Client: The target is D-lactate dehydrogenase from Chryseobacterium, possibly just one domain: MKVIIYNINQEDKKLLALANRKKHKITIITSPLDETTVYFADSKDVVILTDHISPEIIELLSSLNIKYLLFDSDELSPAETSLIKNKGFTFIQIKNSDQKPKAFQIIDILDEWEKSDKDHSERK

The starting antibody Fv, numbered sequentially along each chain, is: VH: EVQLLESGGGVVQPGGSLRLSCAASGFTFRRFTMNWVRQAPGRGLEWVSAIGVLGTKTYYADSVKGRFTISRDNSKNTLYLQMNSLRAEDTAVYYCAKLSPAEDGDELYPILDYWGQGTLVTVSS VL: DIVMTQSPLSLPVTPGEPASISCRSSQSLLANDGNNYLDWYLQKPGQSPQLLIYLASYRFSGVPDRFSGSGSGTDFTLKISRVEAEDVGVYYCMQRFRTPHTFGQGTRLEIK

The predicted pose of the binder on its target:
């Protein structure tokens, strides 16, 4: 899958590269997701972010045919969750776990979403 | 091809006002953050202002804050700079510049890749 | 504001010789992502500025490999391995670490 990740630090970049093993096309931008950077997500399948997202940015993302959002951030508010669902995104929020590093959890989710997309496409 | 054409420069007295325009073509204007950068005659470059794609997030150099207002009209593919309370030190060539992603392997970075030819503002009594 | 200081301000060179331009920032430009938020521009006579190097060391597309950038934190260097006639102009460093973004005062490179 084509993935863009906003606001990532150097250590997380390294861990994610190890977990991914060149499986997904992961593009990294170290700036936050906002109106100055939102269109860097053009042509991507998945957006990964570590911060809350404004209604305006959700609207802009929906115009880019992004299917998946992955949140490595604080708990989403009910208002945020409702808006994201209403725009038709499939989304998940990662939480800290002693059992598996976030980088590996991210790759597991990407693998699951990719399998789901291939199964759906092949039913024709 | 990307084209940026500044206009609206001229001679104005101290304390006066002027509005600069930058007409954009060859790219989807509404998708890019835009910047103003100026250069006083015989002097170096000074970043002035930036505006996000929605026109709501704006940034200014301290030297112009409170006097200059950046705006954009995405329906006209045009960037604006309203300059009020002009001073002699505002005399410069004003460039508009496009902020674009640069790719290096798997990383994207914003850069100022295209600049207009500039418009001259002279503040003189 | 982050102050950017370039040296030298004037750099006369003989074609084919190397050139080196220094840029120093008043604050570290090294971000948590491990990158230094410093770009290098060239303004040729009568032209608008053009990007040469971004993030201290990455060459922009179409820039000849005789240009290289290095440095970290507060001290940065642009090098030209062999100066050519078309390299004449004013070189600027620019920090993008924090708004307001700021430029160095420029280094004028001239052919002897």
């Amino acid at each position: 899958m084509k993935v863009i990740i906003y606001n990532i630090n150097q250590e997380d970049k390294k861990l994610l590269a190890l977990a991914n093993r060149k499986k997904h096309k992961i593009t990294i931008i170290t700036s936050p997701l906002d109106e100055t950077t939102v269109y860097f997500a053009d042509s991507k399948d998945v957006v990964i972010l570590t911060d809350h997202i404004s209604p305006e940015i959700i609207e802009l993302l929906s115009s880019l045919n992004i299917k998946y959002l992955l949140f490595d951030s604080d708990e989403l508010s009910p208002a945020e969750t409702s808006l994201i669902k209403n725009k038709g995104f499939t989304f998940i929020q990662i939480k800290n776990s002693d059992q598996k590093p976030k980088a590996f959890q991210i790759i597991d989710i990407l693998d699951e979403w990719e399998k789901s997309d291939k199964d759906h496409s092949e039913r024709k | 091809e990307v084209q940026l054409l500044e206009s609206g420069g001229g001679v104005v007295q101290p304390g006066g006002s002027l509005r600069l325009s930058c007409a954009a073509s060859g790219f989807t204007f509404r998708r890019f953050t835009m910047n103003w950068v100026r250069q006083a005659p015989g002097r170096g470059l000074e970043w002035v202002s930036a505006i996000g794609v929605l026109g709501t997030k704006t940034y200014y150099a301290d030297s112009v804050k409170g006097r200059f207002t950046i705006s954009r009209d995405n329906s006209k593919n045009t960037l604006y700079l309203q300059m009020n309370s002009l001073r002699a030190e505002d005399t410069a060539v004003y460039y508009c510049a496009k902020l674009s992603p640069a790719e290096d392997g798997d990383e994207l970075y914003p850069i100022l890749d295209y600049w207009g030819q500039g418009t001259l503002v002279t503040v003189s009594s | 504001d982050i102050v950017m200081t370039q040296s030298p301000l004037s750099l006369p060179v003989t074609p084919g010789e190397p050139a080196s331009i220094s840029c120093r920032s008043s604050q570290s430009l090294l971000a948590n992502d491990g990158n230094n938020y410093l770009d290098w521009y060239l303004q040729k006579p009568g032209q608008s500025p053009q990007l040469l190097i971004y993030l201290a060391s990455y060459r922009f597309s179409g820039v000849p490999d005789r240009f290289s950038g290095s440095g970290s934190g507060t001290d940065f260097t642009l090098k030209i391995s062999r100066v050519e006639a078309e390299d004449v102009g004013v070189y600027y460093c620019m920090q993008r670490f924090r708004t307001p973004h700021t430029f160095g005062q420029g280094t004028r490179l001239e052919i002897k």

Consultant: All structures and binding effects here are predictions, not measurements.

Client: With H: and L: marking the antibody's heavy and light chains, and target residues unprefixed, what does H:K57->L do?

Consultant: It is predicted to boost binding. In CDR-H2, lysine forms a salt bridge with D34 and lies against E35. Leucine gives up the bridge but rests against both residues, keeping the backbone hydrogen bond to E35. Nonpolar contact apparently serves better than charge pairing here. This candidate becomes the working design.

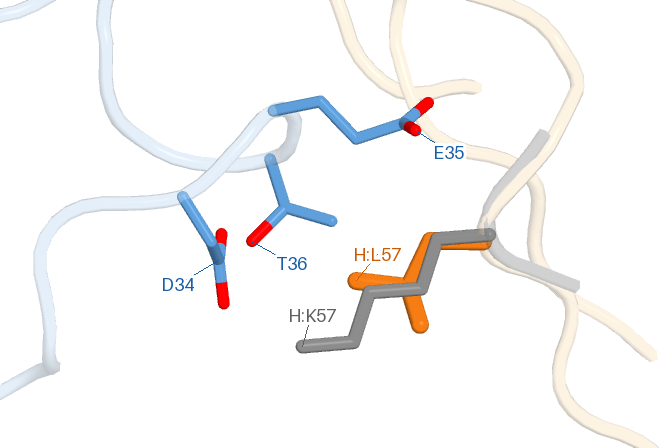
H:K57->L beside D34, E35 and T36, with the old side chain gray, the new one orange and target residues blue. Dashes in these pictures mark polar contacts in a single prediction; a bond that most other predictions lack is treated as absent in the text.

Client: What about H:R31->A in CDR-H1?

Consultant: Affinity is expected to fall sharply. Arginine leans on Y39 and pairs with D42, whereas alanine only grazes Y39. The binder shifts, and H:V53 loses its hold on E35 despite new contacts elsewhere. The long side chain probably helps anchor the pose, so arginine stays.

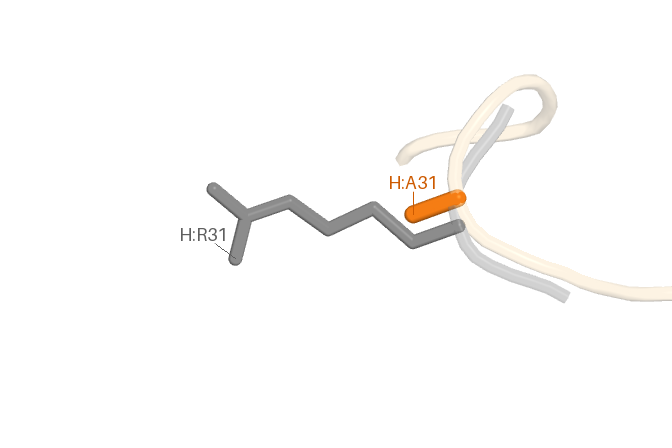
H:R31->A, with the old binder laid onto the new pose and no target residue near enough to draw.

Client: And H:P101->Y in CDR-H3?

Consultant: This mutation is predicted to diminish binding greatly and is dropped. Both residues meet F40, but with tyrosine, hydrogen bonds disappear from H:V53 and H:G55 to E35, and from L:D33 to T30. Proline's compact, rigid ring may hold the loop in a shape that suits the wider interface.

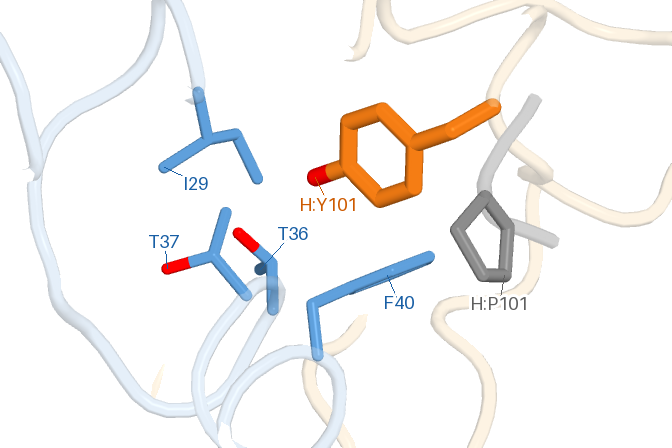
H:P101->Y with I29, T36, T37 and F40.

Client: How does H:R31->I fare?

Consultant: It is expected to reduce affinity. Isoleucine keeps the Y39 contact but cannot pair with D42, and the backbone link between H:V53 and E35 goes too. A hydrophobic side chain seems to do only part of arginine's job.

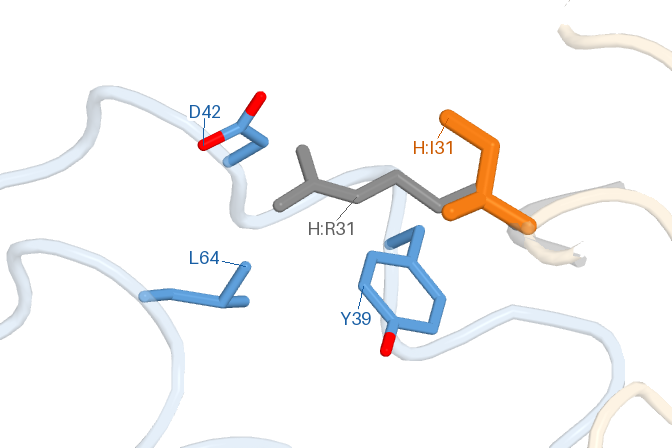
H:R31->I with Y39, D42 and L64.

Client: What happens with H:R31->K?

Consultant: Lysine is predicted to diminish binding as well. It retains both the Y39 contact and the D42 salt bridge, yet backbone hydrogen bonds are lost at H:V53, L:N32 and L:D33, with some gains around T30. Charge alone appears insufficient; arginine's reach and flat guanidinium group may matter.

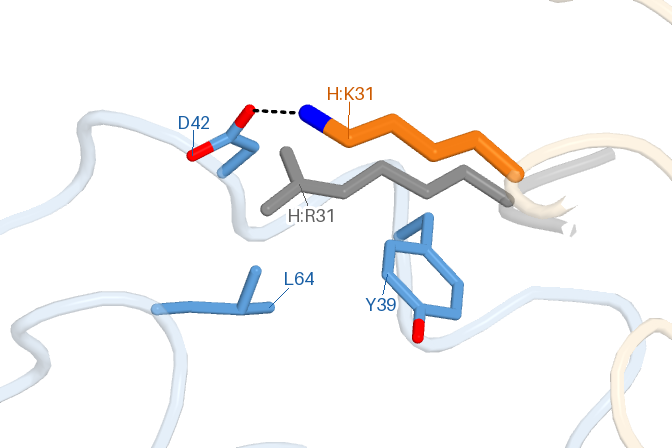
H:R31->K near Y39, D42 and L64.

Client: And H:R31->Y?

Consultant: Reduced affinity is expected, so the working design keeps arginine. The ring meets Y39, but the D42 bridge is gone. Across the interface, L:Y37 gains contact with T30 while L:D33 loses its hydrogen bond there. Aromatic bulk does not seem to replace arginine's combination of shape and charge.

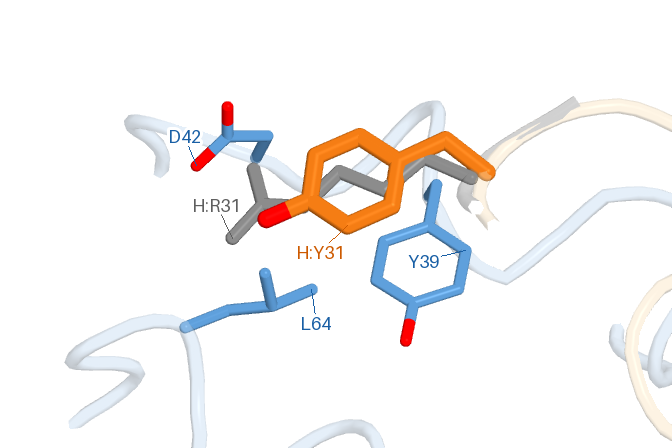
H:R31->Y alongside Y39, D42 and L64.

Client: What does L:Y37->M do in CDR-L1?

Consultant: The predictions show a boost in binding. Tyrosine's hydrogen bond to T30 gives way to nonpolar contact from methionine. Meanwhile, H:L108 gains a backbone hydrogen bond with T30, H:P110 reaches I29, and L:N32 bonds to N7. The slimmer, flexible side chain may let neighboring loops settle closer. The working design takes this mutation.

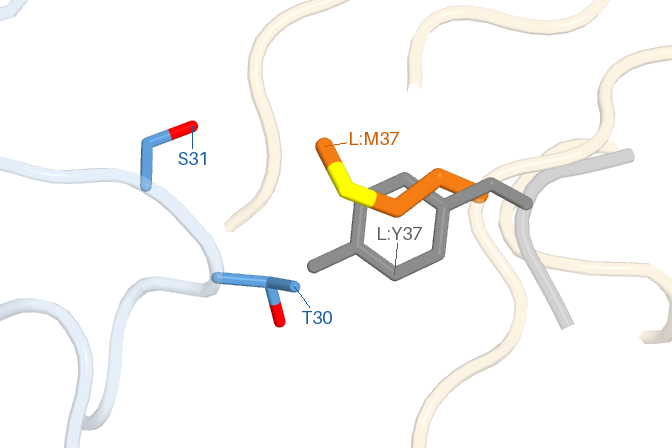
L:Y37->M with T30 and S31.

Client: How about H:D106->T in CDR-H3?

Consultant: It is expected to reduce affinity and is set aside. Either residue bonds backbone to backbone with I28, on a target strand. However, the H:V53 backbone link to E35 and the L:N32 bond to N7 vanish. Aspartate may support the loop's shape indirectly.

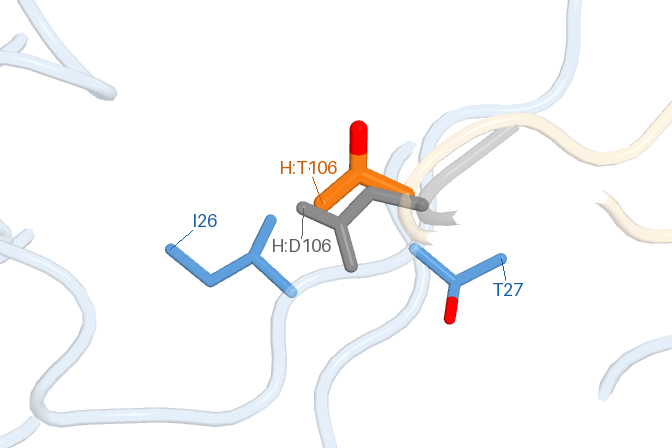
H:D106->T near I26 and T27.

Client: And L:N32->S in CDR-L1?

Consultant: Binding is predicted to diminish, so asparagine remains. Serine keeps the hydrogen bond to N7 and the backbone link with Q10, and even adds a bond to the backbone of I8. These contacts do not explain the decline.

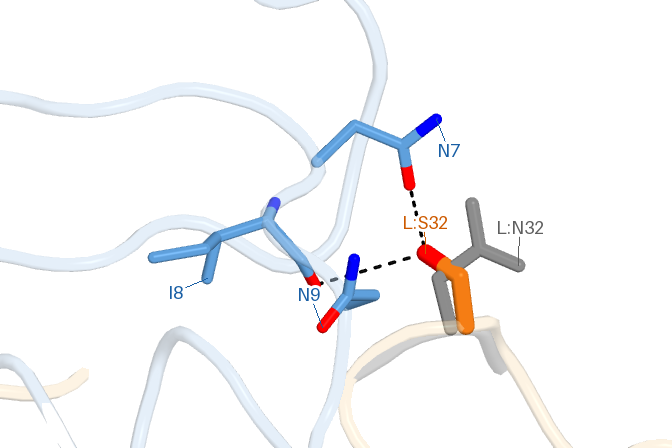
L:N32->S with N7, I8 and N9.

Client: What comes of H:D106->I?

Consultant: This candidate is expected to have reduced affinity and is not kept. The backbone bond with I28 survives, and L:D33 gains a salt bridge with K13, so the contacts offer no clear cause. Threonine and isoleucine are both uncharged and branched near the backbone, and either feature might suit this loop poorly.

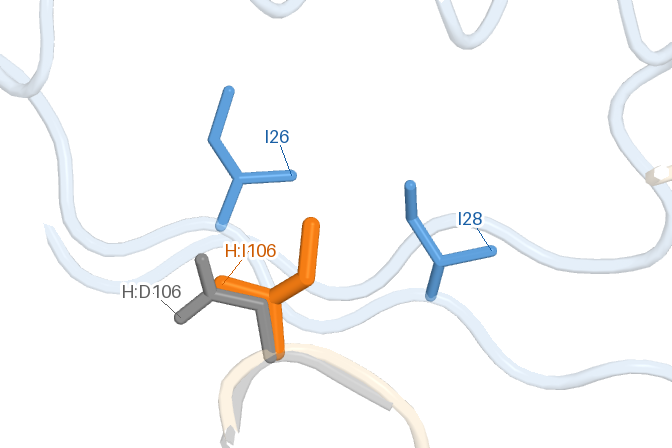
H:D106->I beside I26 and I28.

Client: What about H:T33->A in CDR-H1?

Consultant: Alanine is predicted to enhance affinity. In the working design, threonine touches T36 and hydrogen-bonds to its backbone; alanine keeps only the touch. Although L:N32 loses its bond to N7, H:Y109 and L:L55 now reach T30, and H:P110 meets S31. A smaller residue plausibly allows a closer fit. The mutation is carried forward.

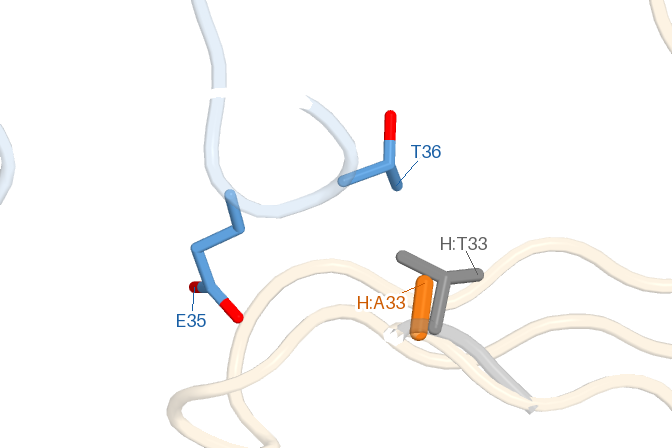
H:T33->A with E35 and T36.

Client: How does L:N32->R compare?

Consultant: Predicted binding is about the same, and asparagine stays. Arginine preserves the Q10 backbone link, lies along N9, and hydrogen-bonds to T50 and the backbone of N7, while H:P110 loses I29. That loss, or the cost of ordering a long side chain, may offset the gains.

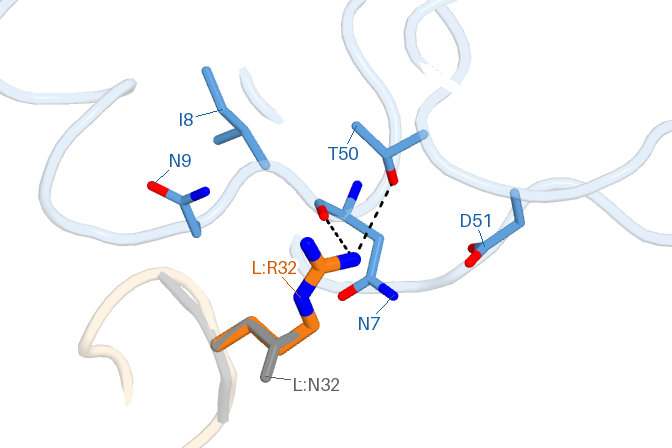
L:N32->R among N7, I8, N9, T50 and D51.

Client: And H:R30->S in CDR-H1?

Consultant: Affinity is expected to hold roughly steady, so the working design stands. Arginine and serine each only brush Y39. Unlike its neighbor H:R31, this arginine seems to contribute little.

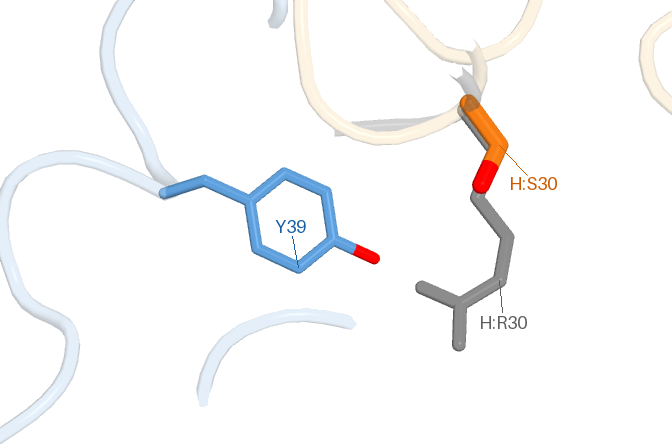
H:R30->S near Y39.

Client: What does H:E107->D do in CDR-H3?

Consultant: It is predicted to diminish binding, and glutamate is retained. The salt bridge with K13 persists, but H:Y109 and L:L55 come away from T30. The shorter acid may have to tug the loop out of place to reach the lysine.

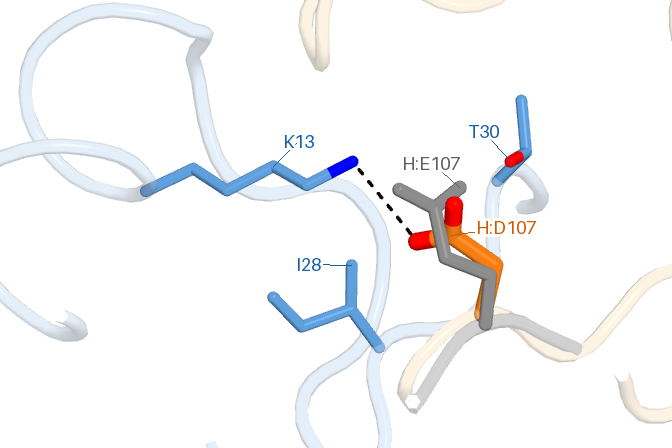
H:E107->D with K13, I28 and T30.

Client: How about H:L54->T in CDR-H2?

Consultant: Little change in affinity is expected, and leucine stays. Leucine nestles against E35, E56 and L60. Threonine still touches E35 and L60, keeps the backbone bond to E35, and adds hydrogen bonds to both glutamates. However, H:T56 and H:L57 lose their bonds to E35, so the exchange appears to balance.

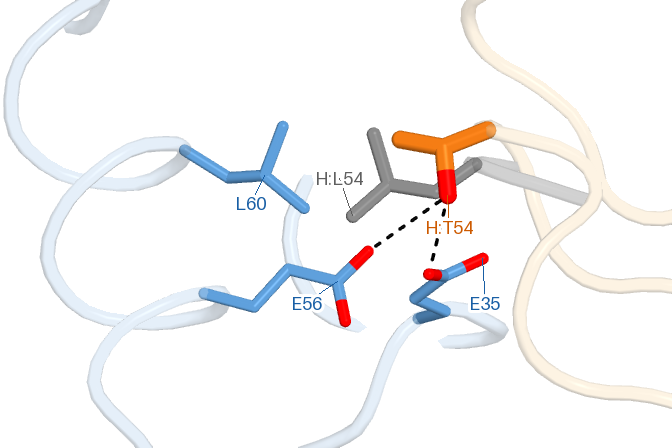
H:L54->T with E35, E56 and L60.

Client: And H:Y109->S in CDR-H3?

Consultant: Binding is predicted to be essentially unchanged, and the mutation is not adopted. Tyrosine rests on T30, while serine makes no lasting target contact. H:L108 and L:L55 also lose their hold on T30. These contacts seem individually dispensable, which also casts doubt on their loss as the whole explanation for H:E107->D.

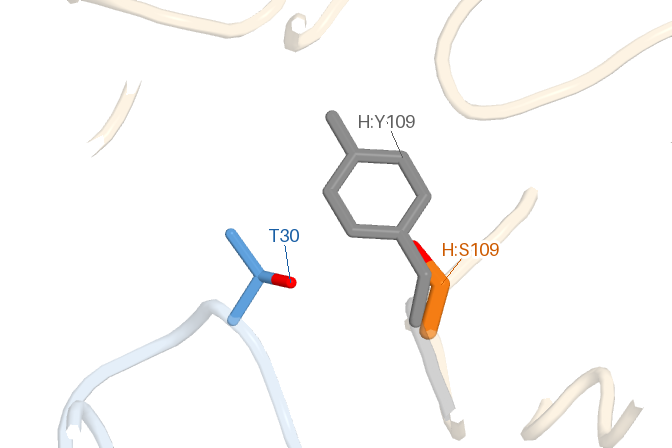
H:Y109->S beside T30.

Client: Which design comes out best overall?

Consultant: The one combining H:K57->L, L:Y37->M and H:T33->A. It is predicted to boost binding greatly over the start, with a confidently modelled interface: VH: EVQLLESGGGVVQPGGSLRLSCAASGFTFRRFAMNWVRQAPGRGLEWVSAIGVLGTLTYYADSVKGRFTISRDNSKNTLYLQMNSLRAEDTAVYYCAKLSPAEDGDELYPILDYWGQGTLVTVSS VL: DIVMTQSPLSLPVTPGEPASISCRSSQSLLANDGNNMLDWYLQKPGQSPQLLIYLASYRFSGVPDRFSGSGSGTDFTLKISRVEAEDVGVYYCMQRFRTPHTFGQGTRLEIK

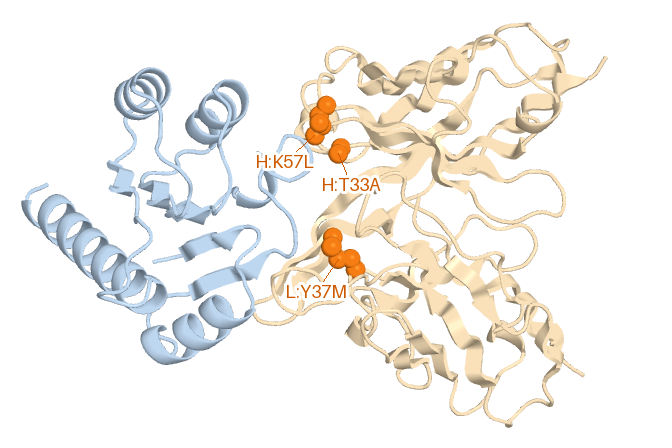
The whole final complex, with the target pale blue, the binder pale orange and side chains that differ from the start as orange spheres.

Client: What does this target want from a binder?

Consultant: The predictions favor arginine at H:31, against Y39 and D42, and proline at H:101, against F40. CDR-H2 surrounds E35 with hydrogen bonds, largely from its backbone. CDR-H3 pairs its backbone with I28 and lays H:L108 and H:P110 over I29 and F40, with aspartate preferred at H:106 and glutamate at H:107 to reach K13.

They also favor nonpolar side chains in place of certain polar contacts: leucine at H:57 beside D34 and E35, methionine at L:37 against T30, and a small alanine at H:33 against T36. Serine is tolerated at H:30 and H:109, threonine at H:54, and arginine as an alternative to asparagine at L:32.

The predictions argue against replacing H:R31, even with lysine, and against tyrosine at H:101, threonine or isoleucine at H:106, a shorter acid at H:107, and serine at L:32. On this surface, an added hydrogen bond or a preserved charge does not guarantee better predicted binding.